User: The target is the low molecular weight protein-tyrosine phosphatase from Methanolacinia.

Target sequence: MRIVNENRSVLFICTHNSVRSFMAEYIGRSKYPDIVFRSAGIYPLEPDPAAGAVLKEEGIDTGDHRPSTIGSYSGDCFDLIVFMCPHAMRNAYSLPKSKEILLHEISVPAGGTGNLSGFRELRDSLKVFIDEIAETIRI

Starting nanobody, numbered sequentially along the chain: QVQLVESGGGLVQPGRSLRLSCAASGYSSTFLRMAWYRQAPGKQRELVASIRTSGITNYADSVKGRFTISRDNGKNTVYLQMNSLKPEDTAVYYCNVLAPIYWGQGTQVTVSS

In silico complex, binder last:
Amino acid sequence: MRIVNENRSVLFICTHNSVRSFMAEYIGRSKYPDIVFRSAGIYPLEPDPAAGAVLKEEGIDTGDHRPSTIGSYSGDCFDLIVFMCPHAMRNAYSLPKSKEILLHEISVPAGGTGNLSGFRELRDSLKVFIDEIAETIRI
Amino acid sequence: QVQLVESGGGLVQPGRSLRLSCAASGYSSTFLRMAWYRQAPGKQRELVASIRTSGITNYADSVKGRFTISRDNGKNTVYLQMNSLKPEDTAVYYCNVLAPIYWGQGTQVTVSS
Repeated sequence: MRIVNENRSVLFICTHNSVRSFMAEYIGRSKYPDIVFRSAGIYPLEPDPAAGAVLKEEGIDTGDHRPSTIGSYSGDCFDLIVFMCPHAMRNAYSLPKSKEILLHEISVPAGGTGNLSGFRELRDSLKVFIDEIAETIRI
Repeated sequence: QVQLVESGGGLVQPGRSLRLSCAASGYSSTFLRMAWYRQAPGKQRELVASIRTSGITNYADSVKGRFTISRDNGKNTVYLQMNSLKPEDTAVYYCNVLAPIYWGQGTQVTVSS
């Protein structure tokens, strides 16, 4: 479905859409249902199970997620695009139109799926960041 | 670690100008919004001006036409040009950035004859 309503809209982009941008989308959708959140990757992969697990701890359902390329949003217009690493920003192609572009560099937790503590810290950091975004982009 | 360093505050006579600067160190990315707030003794902190990465600005009614906010994204620096200063502009001025959020330590501006 195309984004055609008058709600504010945000696209999160990281390299694989498996951790950072995936988590950011679903945290945003859960906290701010009046804002349209989407995510994409340069080279999309399935979500990291730990990312899904720490979201589930807070009752966030991600079962409808599909790894998405940036090209999936060609023809859409966003209020904000957030690149979550410099690699994604340097390698982005066919970006949809956006009123603003932001680089918010954040690391994937070391140790992969086994480091749930690191994924919880990332989740909690993203919650704060998304609150800051929502405060800024609302009318 | 990110630090915001304000400069340019001081004591000036009414009608004069000051230019405040705030540079973010320890941060290689950009902030969605950069802003100046001020707090006079006995009053609540208030937004003076803000500027987004896109250049969209917002000003408090009390400073419109006298103050101009600008930013240099390449240097992560925000400026406040304060013209036609009045005694009621006396306050500690704080640099603020958002997404992510950080605050500076403040710089005193005193407008007095």

None of these binders has been made or tested, so all structures and binding effects are predictions.

The first trial is Ser29Gly in the binder's CDR1, where serine rests against the target's Leu103. What happens?

Advisor: It comes out ahead in the prediction and becomes the current lead. Gly29 only grazes Leu103, but the binder's Thr30 gains hydrogen bonds to that residue's backbone. Glycine's flexibility may let the loop settle against the target strand.

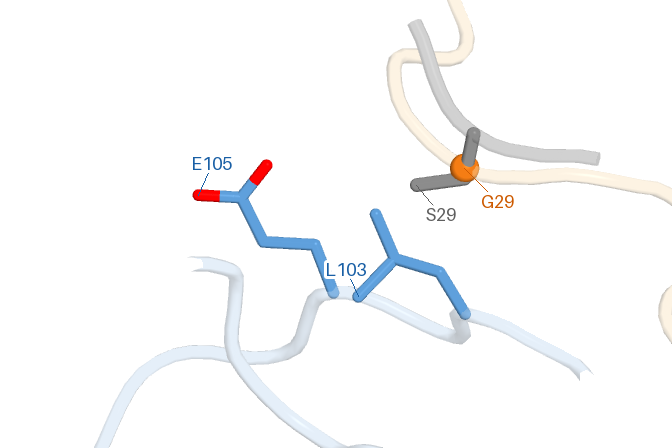
Ser29Gly near the target's Leu103 and Glu105, with the old side chain gray, the new one orange and target residues blue. Only one of the repeated predictions is pictured each time, with dashes for its possible hydrogen bonds; some don't hold up in repeat predictions, and the text doesn't count them.

User: What about Thr30His, at the residue making those new bonds?

Advisor: The ranking is about level, so threonine stays. Histidine keeps both bonds to the target's Leu103, and one uses only backbone atoms, which may explain the tolerance.

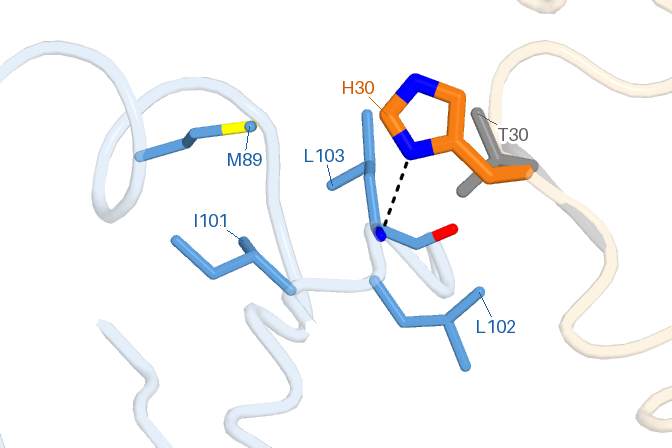
Thr30His beside the target's Leu102 and Leu103.

User: In CDR2, the binder's Thr53 hydrogen-bonds to the target's Glu100. How does Thr53Ile fare?

Advisor: It ranks higher and joins the current lead. Isoleucine gives up the hydrogen bond but lies against both Glu100 and Leu102, suggesting that nonpolar contact is worth more here.

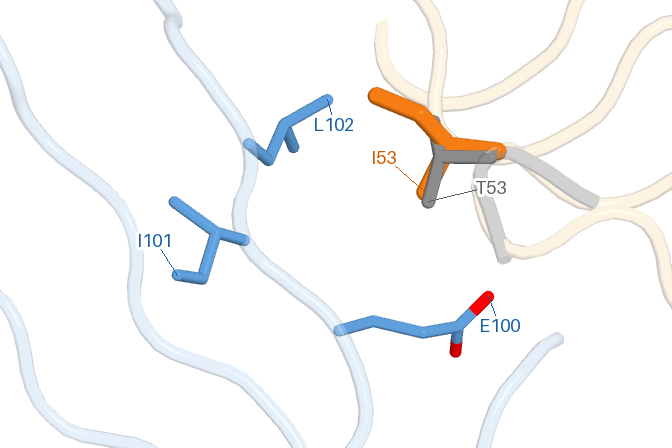
Thr53Ile with the target's Glu100 and Leu102.

User: Next come Phe31Arg and Pro100Leu together. Phe31 brushes the target's Leu102, while Pro100, in CDR3, leans on its His104.

Advisor: The pair falls far behind in the prediction, with no reliable placement of the binder. Losing proline's rigidity or adding a charge near a leucine could be responsible, but the effects cannot be separated.

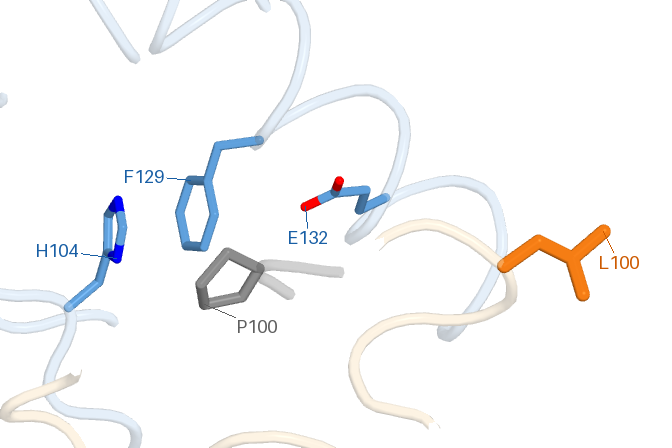
Pro100Leu, overlaid on the earlier design's pose, near the target's His104 and Phe129.

User: The binder's Ala99 touches the target's Phe129. What does Ala99Tyr do?

Advisor: It ranks far lower, and the binding arrangement becomes uncertain. The space beside Phe129 is probably too tight for an aromatic ring.

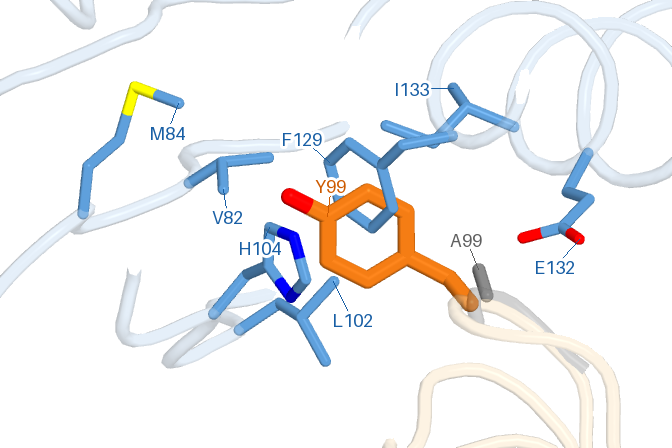
Ala99Tyr, superimposed on the earlier pose, among the target's Leu102, His104, Phe129 and Ile133.

User: And Ile53Met, where isoleucine contacts the target's Glu100 and Leu102?

Advisor: That comes out behind in the prediction. Methionine keeps only Glu100, and the binder shifts. It gains contacts with the target's Thr136, Ile137 and Ile139, but loses CDR1 hydrogen bonds to Leu103, His104 and Glu105. Isoleucine's branched shape seems to seat the binder better than a flexible chain.

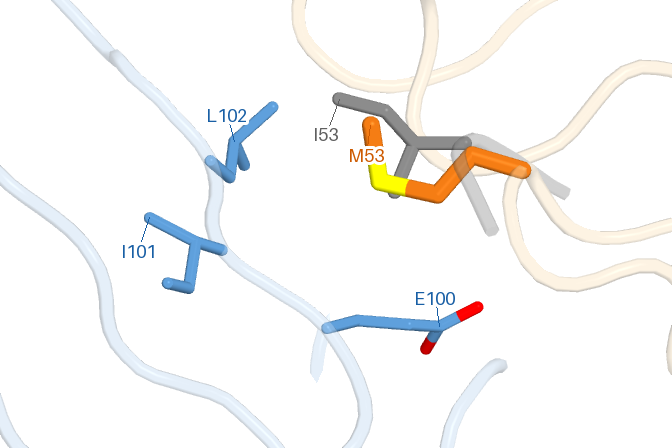
Ile53Met beside the target's Glu100 and Leu102.

User: The binder's Arg52 lies against the target's Glu100 and Thr136, forming a salt bridge with the first and a hydrogen bond to the second's backbone. What about Arg52Tyr?

Advisor: The design ranks far lower and has no dependable modelled position. Tyrosine cannot form the salt bridge, and it likely cannot match arginine's reach between strand and helix.

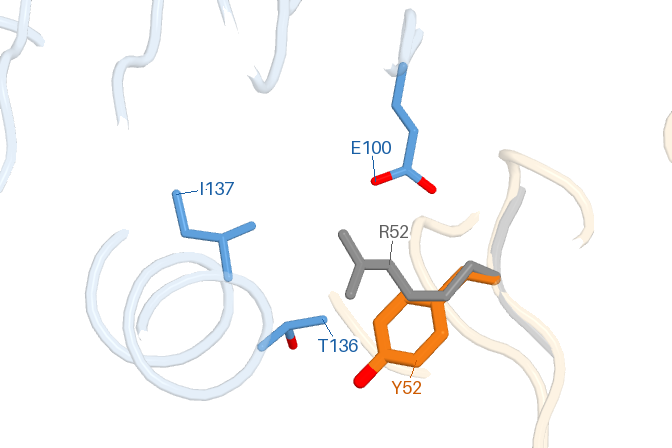
Arg52Tyr, laid over the earlier pose, with the target's Glu100 and Thr136.

User: In CDR3, Ile101 touches the target's Glu132 and hydrogen-bonds to it through its own backbone. How does Ile101Ala do?

Advisor: Alanine comes out ahead in the prediction and is carried forward. Both interactions remain, so the contacts do not explain the gain. A bulky, greasy side chain may simply be unhelpful beside a glutamate.

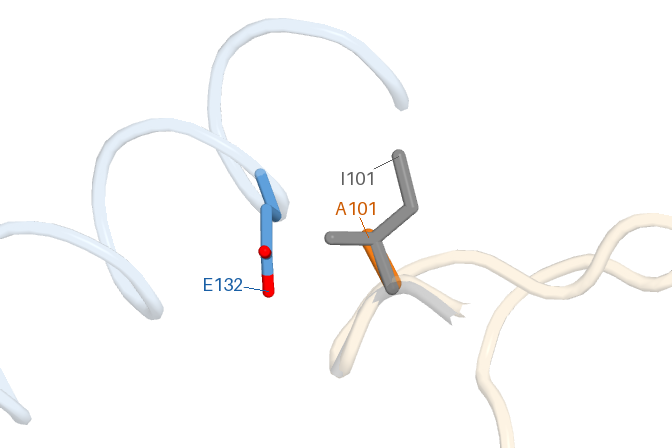
Ile101Ala next to the target's Glu132.

User: Now Arg33His with Ser54Arg. Arg33 lightly touches the target's Thr136, and Ser54 nestles against its Glu100, hydrogen-bonding through both backbone and side chain.

Advisor: Together they rank far lower, leaving the binder's position unresolved. Arginine might suit Glu100 by charge yet be too long to reproduce serine's close bonds, though the replacement at 33 could also be responsible.

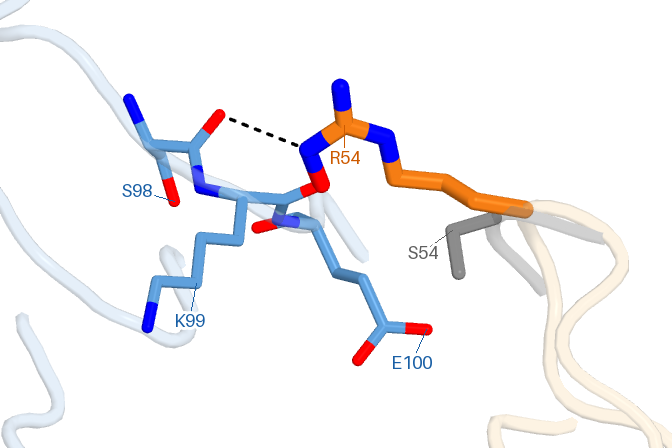
Ser54Arg near the target's Lys99 and Glu100.

User: What of Gly29Leu with Thr30Ala? Gly29 skims the target's Leu103, and Thr30 bonds to its backbone.

Advisor: This variant lands far behind in the prediction, without a trustworthy fit. Leucine may crowd the loop, and alanine has no hydrogen-bonding side chain, but neither is tried alone.

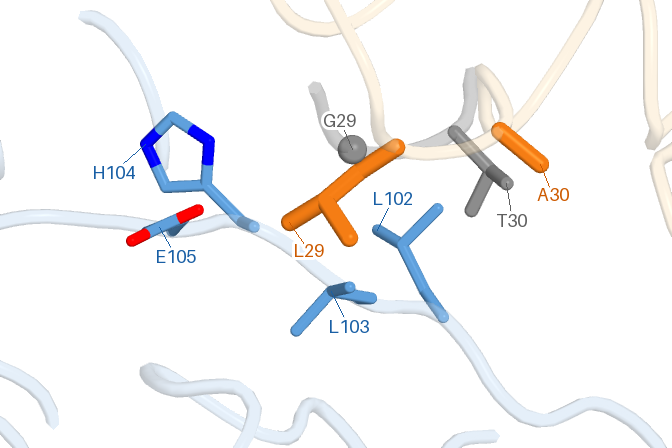
Gly29Leu and Thr30Ala, overlaid on the earlier pose, along the target's Leu102 to Glu105.

User: Suppose Thr30Val is combined with Arg52Tyr, changing the partner of the target's Leu103 and the link between its Glu100 and Thr136.

Advisor: The ranking is far lower, and no convincing complex emerges. Arg52Tyr does this by itself, so the trial says little about valine at 30.

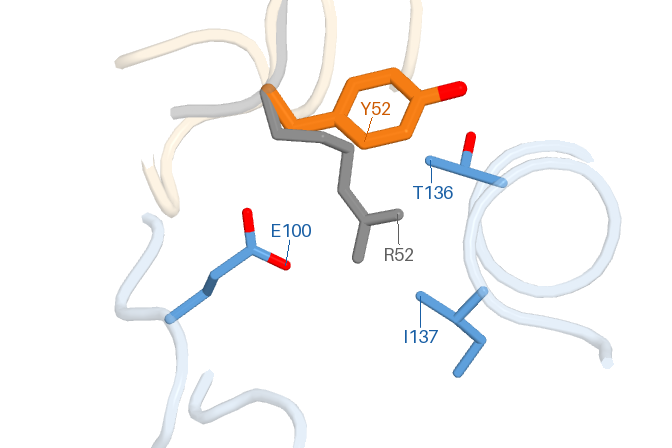
Arg52Tyr, superimposed on the earlier pose, near the target's Glu100, Thr136 and Ile137.

User: Another trial pairs Thr30His with Leu98Lys. Thr30 bonds to the target's Leu103, and Leu98, in CDR3, rests on its Glu132 and Glu135.

Advisor: The pair ranks higher, and both replacements enter the current lead. His30 keeps just the backbone-to-backbone bond, while Lys98 still touches Glu132 and forms a salt bridge with Glu135. Since Thr30His made little difference in an earlier design, lysine's match to this acidic patch is the likelier cause, although it is never tried alone.

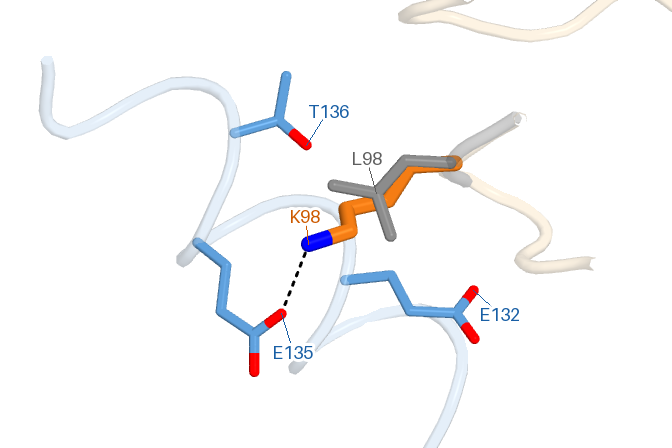
Leu98Lys with the target's Glu132 and Glu135.

User: How about Pro100Val, where proline sits against the target's His104?

Advisor: It comes out far behind in the prediction, with the docking left in doubt. Proline's ring probably holds CDR3 in shape, which would also fit the earlier result involving Pro100Leu.

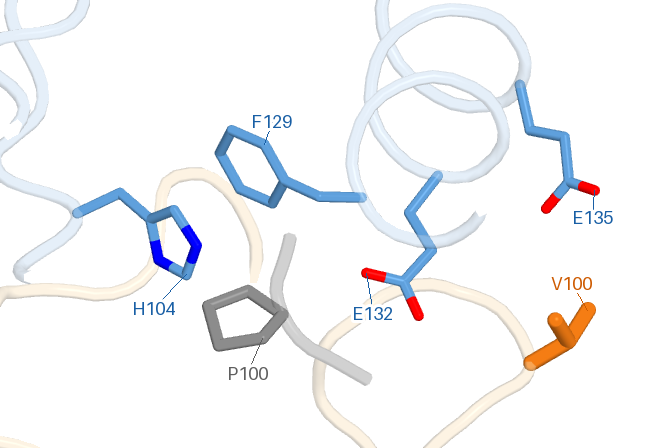
Pro100Val, laid over the earlier pose, near the target's His104, Phe129 and Glu132.

User: The binder's Ala99 now touches both Phe129 and Glu132 on the target helix. What does Ala99Pro give?

Advisor: A lower ranking. Proline keeps both contacts and adds Ile133, and the binder's Leu32 reaches the target's Glu100, but Lys98 loses touch with Glu132. The ring may distort the loop enough to outweigh the added contacts.

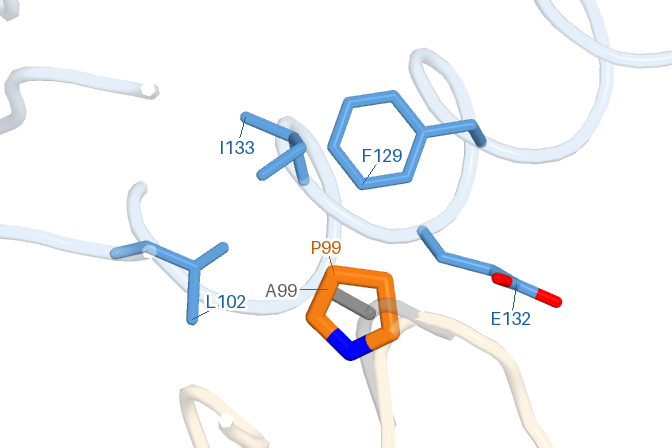
Ala99Pro among the target's Phe129, Glu132 and Ile133.

User: And Gly29Val alone, where glycine just grazes the target's Leu103?

Advisor: Valine ranks far lower, and the model cannot place the binder with confidence. Taken with the serine and leucine variants, this suggests that the loop needs glycine's small size or backbone freedom.

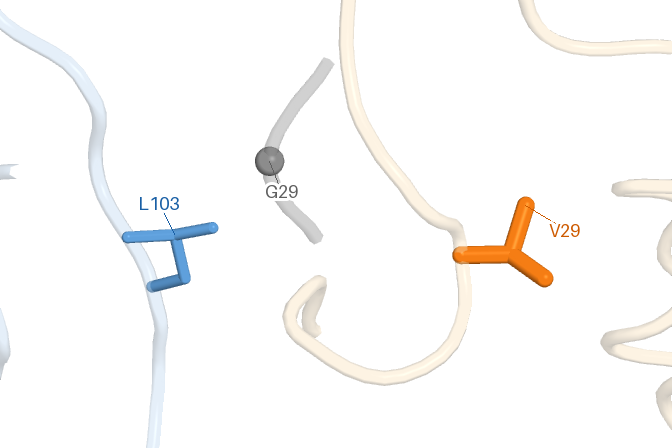
Gly29Val, overlaid on the earlier pose, beside the target's Leu103.

User: Ala101 touches the target's Glu132 and makes a backbone hydrogen bond to it. What happens with Ala101Ser?

Advisor: The prediction is essentially unchanged, and alanine stays. Serine keeps both interactions, so either small residue appears to serve.

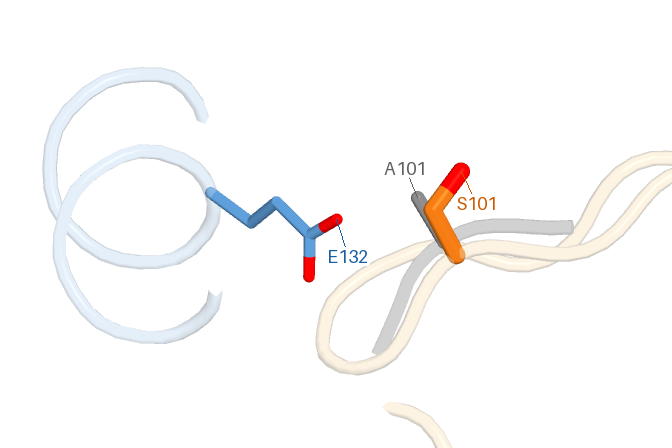
Ala101Ser beside the target's Glu132.

User: What about Ala99Ser, where alanine meets the target's Phe129 and Glu132?

Advisor: It finishes far behind in the prediction. Serine still touches Phe129, but both it and the binder's Lys98 lose contact with Glu132. A hydroxyl may be costly in this largely nonpolar space. With tyrosine and proline also behind, the site seems to need something small and nonpolar that leaves the backbone undisturbed.

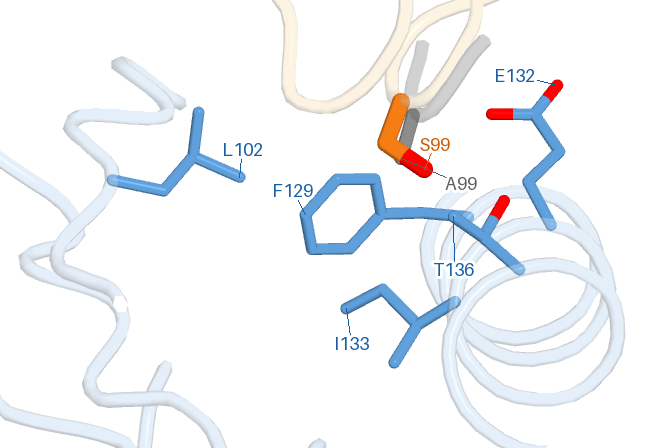
Ala99Ser near the target's Leu102, Phe129, Glu132 and Ile133.

User: Which design is best overall, and what does this target want from a binder?

Advisor: The best carries Ser29Gly, Thr30His, Thr53Ile, Leu98Lys and Ile101Ala. It ranks far higher than the start, with a confidently predicted interface.

Final sequence: QVQLVESGGGLVQPGRSLRLSCAASGYSGHFLRMAWYRQAPGKQRELVASIRISGITNYADSVKGRFTISRDNGKNTVYLQMNSLKPEDTAVYYCNVKAPAYWGQGTQVTVSS

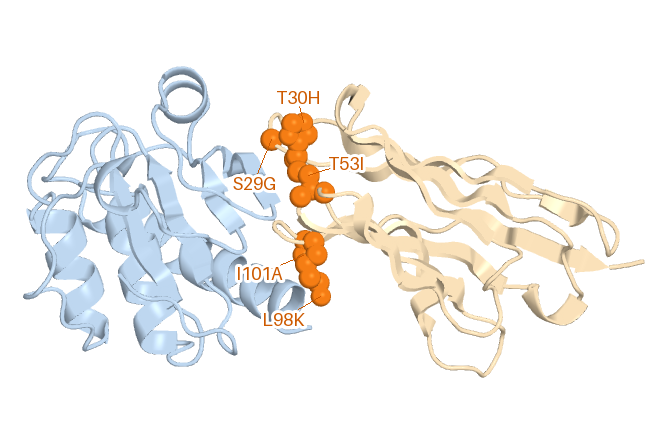
The final complex, with the target pale blue, the binder pale orange and side chains that differ from the start as orange spheres.

The predictions favor a binder that spans the target's strand from Glu100 to Glu105 and its helix from Phe129 to Thr136. In CDR1, they favor glycine at 29 and a backbone bond from threonine or histidine at 30 to the target's Leu103. The binder's Tyr27 and Ser28 hydrogen-bond to His104 and Glu105, and its Leu32 covers Leu80, Leu102 and Thr136, though none of those three binder residues is varied.

In CDR2, the favored set is Arg52 and Ser54 engaging the target's Glu100, with the branched, nonpolar Ile53 against its Leu102. In CDR3, it is positively charged Lys98 by the target's Glu135, alanine at 99 against Phe129, proline at 100 against His104, and a small residue at 101 bonding through its backbone to Glu132.

The predictions argue against adding bulk at 29, giving up the arginine at 52, putting methionine at 53, making 99 larger or more polar, and losing the proline at 100.